A binder at this site faces a mixed chemical problem: it must cover exposed aromatic and aliphatic side chains while satisfying the charges, amides and loop backbone around them. The target is 2-amino-4-hydroxy-6-hydroxymethyldihydropteridine pyrophosphokinase from Prevotellaceae, and the binder is a nanobody.

Target sequence: MHKIILSVGTNFNCEQNAKLVKEKLTEEINEIRFSENLLTEPIGEIKSNGKFLNFLVYGSTEKGVEQLVSILKQIETQCGNTKFLRDEGKIAMDIDLLKYDNQRFHESDWTRDYIVKLMKHFDK

Starting nanobody: QLQLVESGGGLVQAGGSMRLSCAASGSVADGEWGWHRQAPGKQRELVAAIVLGRGQYDDSVKGRFTISRDNTKNTVYLQMNSLKVEDTAVYYCARVDLTNSDKVYWGQGTQVTVSS

Computed backbone of the complex, before any changes:
């Protein structure tokens, strides 16, 4: 079993998409735990796509990194991501692998404000 | 070349319902489908999109419109209920070919006119 941390984000149909992704991740990840949700205000209404809902996911998997990432991308599509949405700045679901055992991914994201905030609560 | 043909548009009274269809020729591979609309003097806007049976909707149509796909046909539908005069537009279907650099194919459009 490998310990993992995921980041989850959405700025479109957030409550329904967050519910769906939690159901799908629970089917794939052992001993799953979710952080609190964090809502981030967009900069002005020019984004018009609403707030981002973010949370972290902790758990374990028997899968290797490549297999896990492939499953995460399938879940993103199952939540309704499309080029049509992306072209309008709308993210139905975004799931990133941040940590796999002692290996970190998306290193620049680890300093983002919402990641730092959520990790502090999660580690405690 | 992939061709998309919309049908089902026309004149309808406010509060009424209408179903648009979009049939693709050639390809049967899975892909992303979208319905867009363009009112006179406005930019074309996304109404709904679907991939793997999961639909996502613009707020202006959520709860009133439903995008769906027939898995046995290369066809996508837009069921439009509780129509408003503001829904009057030319409706275009579109498809993304994920196997060809995310190329987008567009239909010619079908007019929907909602009268009060």

Every structure and every effect on binding described here is computed rather than measured. Numbering is sequential along each chain and follows no antibody scheme. All substitutions are in the binder, and each variant is compared with the reference, the best design so far.

Initially, the binder's His36, Leu46, Ala49, Ala94, Val96 and Val104 surround target Phe84, while CDR2 lies along target residues 77 to 82.

Problem: What follows from changing Gln56 to Leu in CDR2, with Val96 to Ala and Asn100 to Lys in CDR3?

Solution: The variant is predicted to impair binding. Leu56 still touches target Phe12 but cannot make glutamine's hydrogen bonds to target Asn17 and the Cys79 backbone. Ala96 keeps target Phe84 and loses Lys83, while position 100 has no steady contact either way. Both the lost bonds and the reduced packing may contribute.

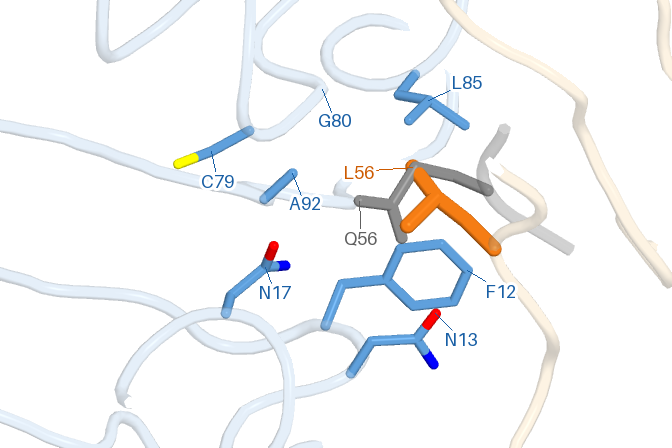
Gln56 to Leu near target Phe12, Asn17 and Cys79, with the old side chain gray, the new orange and the target blue. Throughout, dashed lines are the polar contacts of just the one model drawn; the text follows the consensus of the predictions, so the two can differ.

Problem: How do Ile50 to Phe and Leu52 to Ile in CDR2 fare alongside Asp102 to Leu in CDR3?

Solution: They are predicted to be very harmful, and no reliable complex emerges. Leu52 rests against target Thr77 and Gln78, a fit that isoleucine's earlier branching may disturb. The other two positions only graze the target.

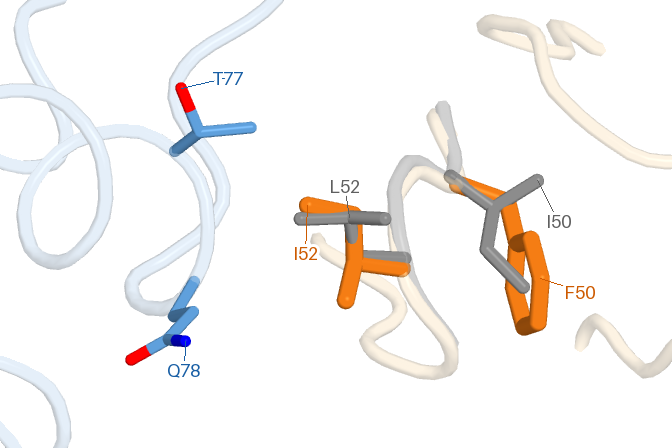
Leu52 to Ile and Ile50 to Phe, with target Thr77 and Gln78.

Problem: What if Leu52 to Ile comes with Ile50 to Thr and, in CDR3, Arg95 to Glu?

Solution: This is predicted to impair binding severely, leaving the pose uncertain. Arg95 only brushes target Phe84. Suspicion falls on losing Ile50 or Leu52, since the previous variant also replaces both, but neither change is isolated.

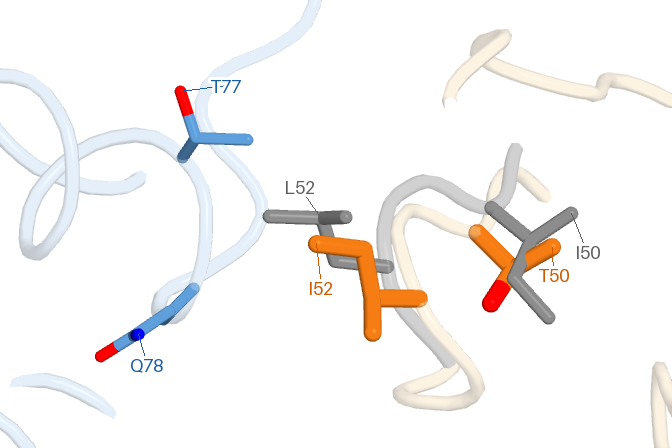
Leu52 to Ile and Ile50 to Thr, with target Thr77 and Gln78.

Problem: Within CDR2, what do Ala49 to Leu, Leu52 to Thr and Gln56 to Ser do?

Solution: Together they are predicted to be very harmful. With no dependable pose, only the old contacts offer clues. Leucine may crowd target Thr82 and Phe84 where alanine fits, and serine may be too short for glutamine's hydrogen bonds.

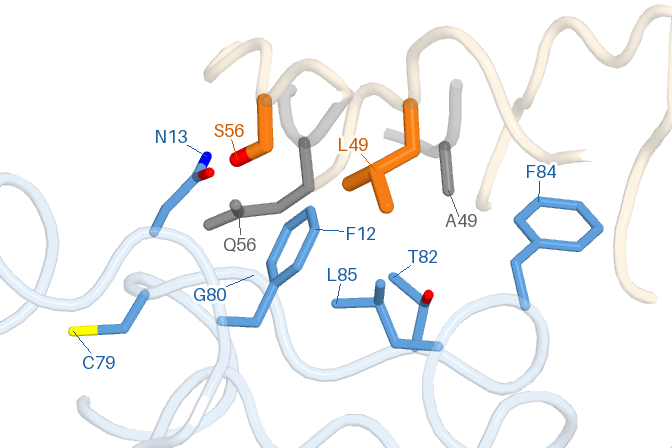
Gln56 to Ser and Ala49 to Leu, with target Phe12, Thr82 and Phe84.

Problem: What is the effect of Ala49 to Lys, Gln56 to Thr and Val96 to Tyr?

Solution: Binding is predicted to be greatly impaired, and the nanobody cannot be placed reliably. Ala49 and Val96 both meet target Phe84, so added bulk and a charge beside that ring are plausible causes, as is shortening residue 56.

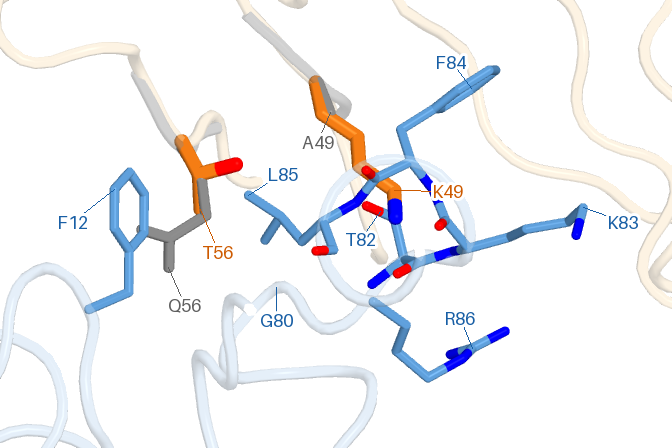
Gln56 to Thr and Ala49 to Lys, overlaid on the reference pose near target Phe12 and Phe84.

Problem: What happens with Arg54 to Asn in CDR2 and Ser101 to Asp in CDR3?

Solution: The pair is predicted to improve binding and becomes the reference. Arg54 hydrogen-bonds to target Asn17 and touches Leu20. Asn54 instead bonds to the target's Gln78 backbone, staying against Cys79 and Gly80, so a compact amide may suit this stretch. Neither residue at 101 makes steady contact, though a contribution cannot be excluded.

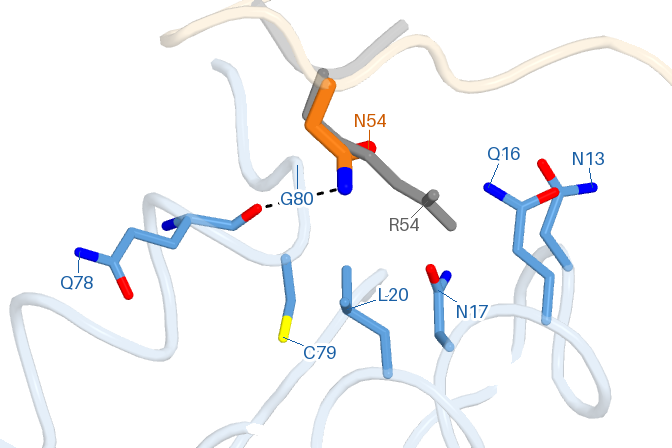
Arg54 to Asn, with target Asn17, Leu20 and Gln78.

Problem: How does CDR2 respond to Asn54 to Gln and Gly55 to Asn?

Solution: The variant is predicted to be very harmful and has no trustworthy pose. An extra methylene may misplace the amide that bonds to the target's Gln78 backbone, or asparagine may fit poorly where Gly55 skims target Gln16.

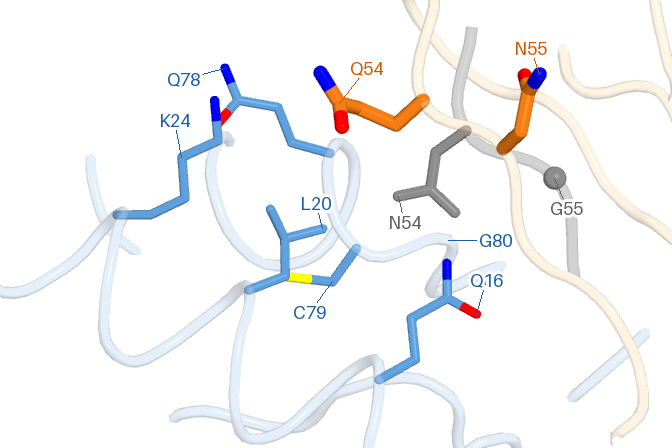
Asn54 to Gln and Gly55 to Asn, with target Gln16 and Gln78.

Problem: What comes of Glu32 to Arg in CDR1, together with Gly55 to Ala and Val96 to Thr?

Solution: These are predicted to be helpful, and all three join Asn54 and Asp101 in the reference. Arg32 trades glutamate's hydrogen bond to the target's Lys83 backbone for one to the Asn81 backbone, and reaches Thr77. The Ala55 backbone bonds to target Gln16. Thr96, shaped much like valine, stays against target Phe84 and adds a hydrogen bond to Thr82.

Elsewhere, binder His36 gains a bond to target Glu88, and binder Leu46 reaches target Phe12 and Lys90. Asn54 exchanges its bond to target Gln78 for bonds to Gln16, Asn17 and the Cys79 backbone. The nanobody seems to settle differently, and no single substitution can take the credit.

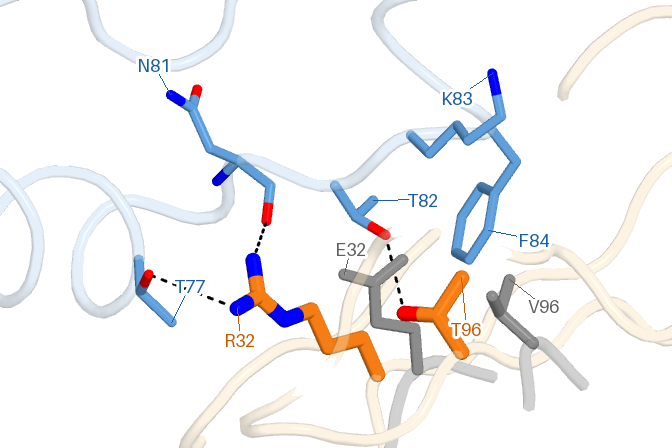
Glu32 to Arg and Val96 to Thr, with target Asn81, Thr82 and Phe84.

Problem: Where do Gln56 to Asn and the CDR3 substitutions Ala94 to Ile and Thr96 to Ile lead?

Solution: They are predicted to impair binding greatly, with no credible pose. Asparagine may fall short of target Asn17 and the Gly80 backbone, now Gln56's bonding partners. The isoleucines may crowd target Phe84, and Ile96 has no hydroxyl for target Thr82.

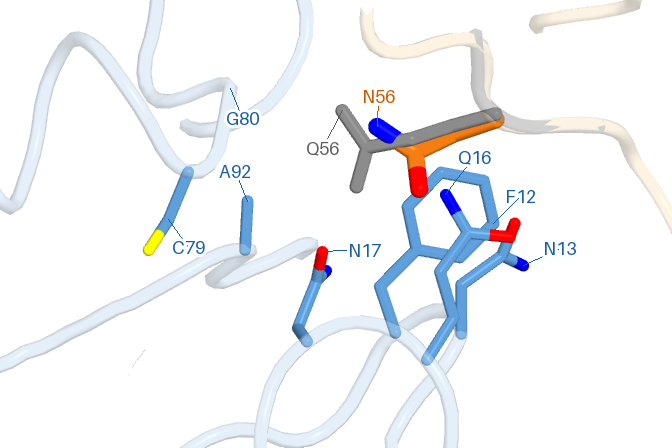
Gln56 to Asn, overlaid on the reference pose near target Asn17 and Gly80.

Problem: What about Asn54 to His with Thr96 to Ile?

Solution: This pair is predicted to be very harmful, and its placement is unresolved. Both original side chains sit at hydrogen-bonding positions, so a bulkier ring at 54 and a nonpolar group at 96 may disrupt two anchors at once.

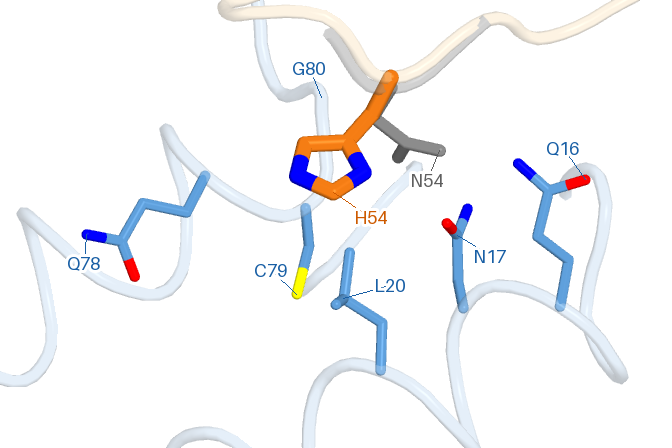
Asn54 to His, overlaid on the reference pose near target Gln16, Asn17 and Cys79.

Problem: How do Val51 to Leu and Asn54 to Gln in CDR2 combine with Val104 to Lys in CDR3?

Solution: Severely impaired binding is predicted, without a reliable complex. Val51 lies against target Thr77 and Gly80, and Val104 against target Lys83 and Phe84. All three replacements are longer, and Lys104 may also be repelled by target Lys83.

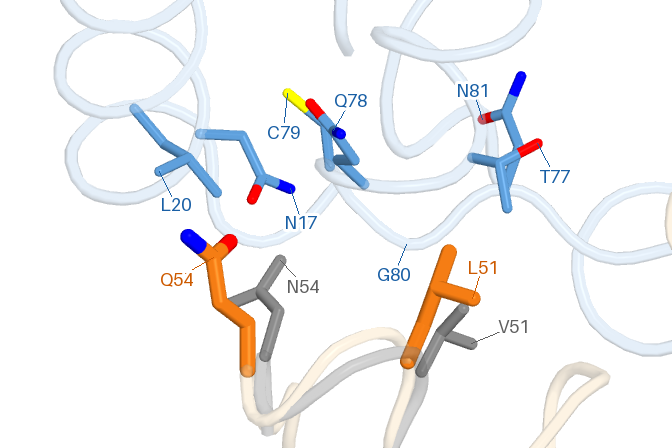
Asn54 to Gln and Val51 to Leu, overlaid on the reference pose near target Asn17, Thr77 and Gly80.

Problem: What results from Ala49 to Val, Ala94 to Val and Asp102 to Tyr?

Solution: The combination is predicted to be very harmful and yields no convincing pose. Both alanines lie near target Phe84, where branched side chains may lack room. Asp102 hardly meets target Lys83, so contacts say little about its role.

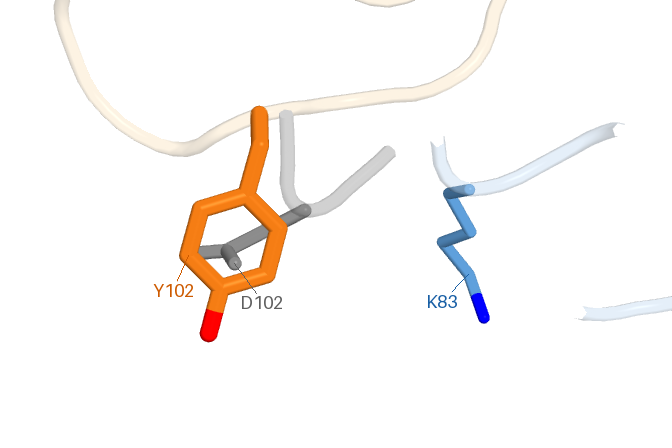
Asp102 to Tyr, overlaid on the reference pose near target Lys83.

Problem: What do Arg32 to Gln, Asn54 to His and Val104 to Tyr bring?

Solution: They are predicted to impair binding. Tyr104 adds a hydrogen bond to target Asp87, but Gln32 loses target Thr77 and Asn81, and His54 leaves target Gln16 and Asn17 for Gln78. The extra contacts of binder His36 and Leu46 also vanish, suggesting a return toward the earlier seating.

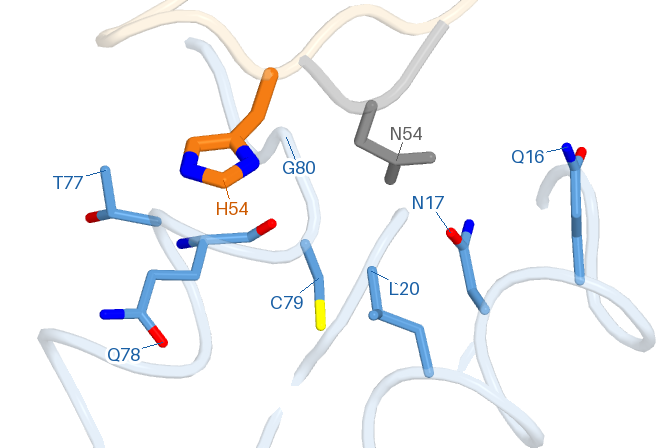
Asn54 to His, with target Gln16, Asn17 and Gln78.

Problem: In CDR3, what is the effect of Asp101 to Pro and Asp102 to Ile?

Solution: The variant is predicted to be very harmful, with no dependable pose. In the current reference, Asp101 hydrogen-bonds to target Thr82 and the Lys83 backbone and forms a salt bridge with target Arg86. Proline cannot replace that carboxylate and may also reshape the loop.

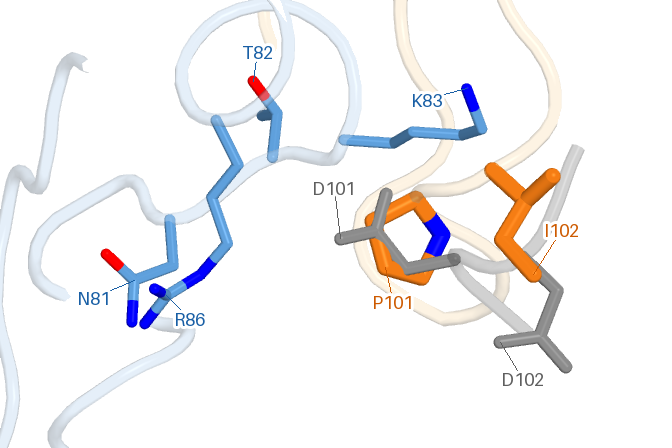
Asp101 to Pro and Asp102 to Ile, with target Thr82, Lys83 and Arg86.

Problem: How does the design take Ala94 to Ser and Arg95 to Lys?

Solution: These are predicted to impair binding greatly, leaving the pose undetermined. Serine would put a hydroxyl against the nonpolar ring of target Phe84. Arg95 scarcely touches the target and might instead support the nanobody's own structure. The contacts do not explain so large an effect.

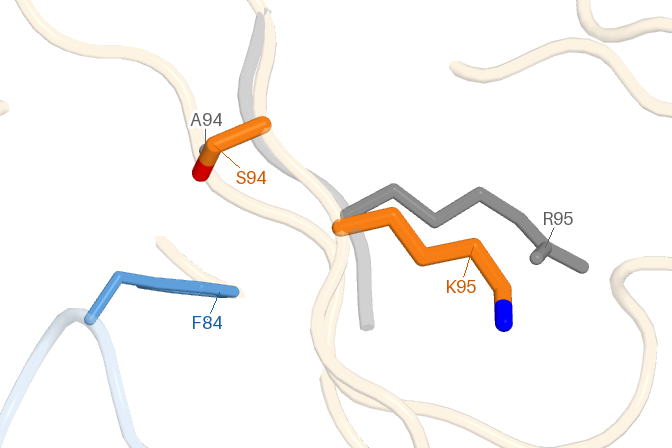
Ala94 to Ser and Arg95 to Lys, overlaid on the reference pose near target Phe84.

Problem: What if Arg32 to Glu is paired with Lys103 to Asn in CDR3?

Solution: The pair is predicted to be harmful. Glu32 returns to the target's Lys83 backbone, giving up Thr77 and Asn81, and binder His36 and Leu46 again lose their added contacts. Position 103 has little or no contact in either form, so residue 32 is the likelier cause.

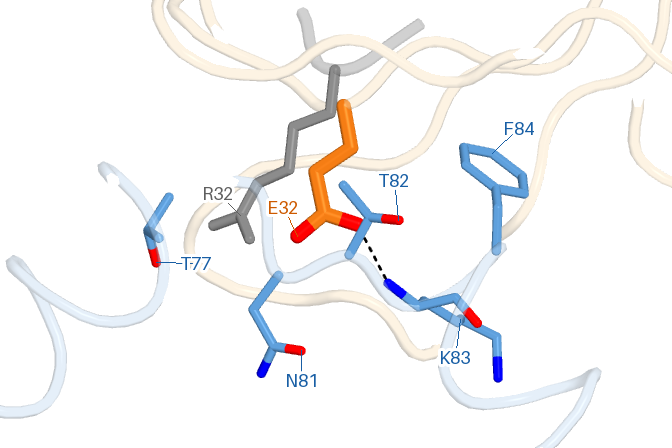
Arg32 to Glu, with target Thr77, Asn81 and Lys83.

Problem: How does Arg32 to Glu fare with Ala49 to Met and Ala94 to Met?

Solution: Binding is predicted to be greatly impaired. Both methionines touch target Phe84, but binder Leu46 loses target Phe84, Leu85 and its backbone bond to Glu88, while Glu32 retains only target Thr82. The long side chains seem to wedge the framework away.

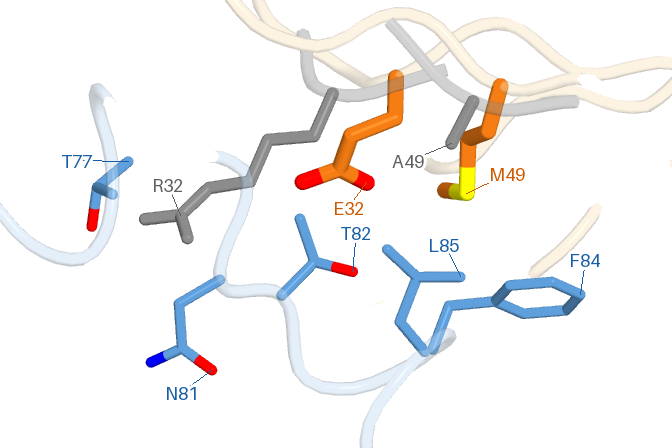
Arg32 to Glu and Ala49 to Met, with target Thr82, Phe84 and Leu85.

Problem: What follows from Arg32 to Glu, Thr96 to Val and Asp101 to Ser?

Solution: These reversions are predicted to be harmful. Glu32 loses target Asn81, Val96 cannot hydrogen-bond to target Thr82, and Ser101 makes no lasting contact, forfeiting the salt bridge to target Arg86. Packing around target Phe84 persists, which suggests that the polar contacts add something beyond it.

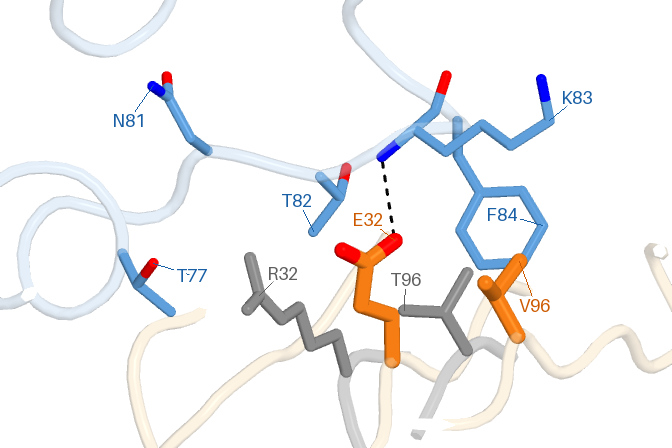
Arg32 to Glu and Thr96 to Val, with target Asn81, Thr82 and Phe84.

The best design overall carries Glu32 to Arg, Arg54 to Asn, Gly55 to Ala, Val96 to Thr and Ser101 to Asp. Together they are predicted to improve binding greatly over the start, and the interface is modelled with confidence.

Final nanobody: QLQLVESGGGLVQAGGSMRLSCAASGSVADGRWGWHRQAPGKQRELVAAIVLGNAQYDDSVKGRFTISRDNTKNTVYLQMNSLKVEDTAVYYCARTDLTNDDKVYWGQGTQVTVSS

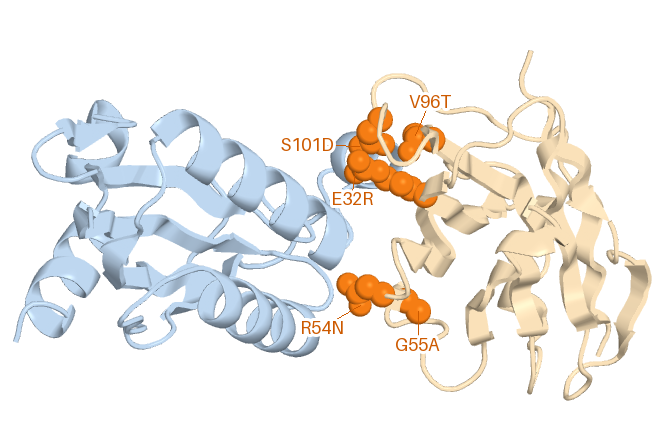
The final complex, with the target pale blue, the binder pale orange and the substituted side chains as orange spheres.

The predictions favor a close enclosure of target Phe84 by binder His36, Leu46, Ala94, Thr96 and Val104, with a small Ala49 nearby. Along target residues 81 to 86, they favor polar partners: a long hydrogen-bond donor at binder position 32, a small hydroxyl-bearing side chain at 96 and a carboxylate at 101. In CDR2, they favor aliphatic Val51 and Leu52 against target Thr77, a small residue at 55, and the amides Asn54 and Gln56 to link target Asn17 with the backbone at Cys79 and Gly80.

They disfavor bulk at binder positions 49 and 94, side chains larger than asparagine at 54, replacement of Gln56, and loss of the polar groups at 32, 96 and 101. Because every variant combines substitutions, each preference remains an inference.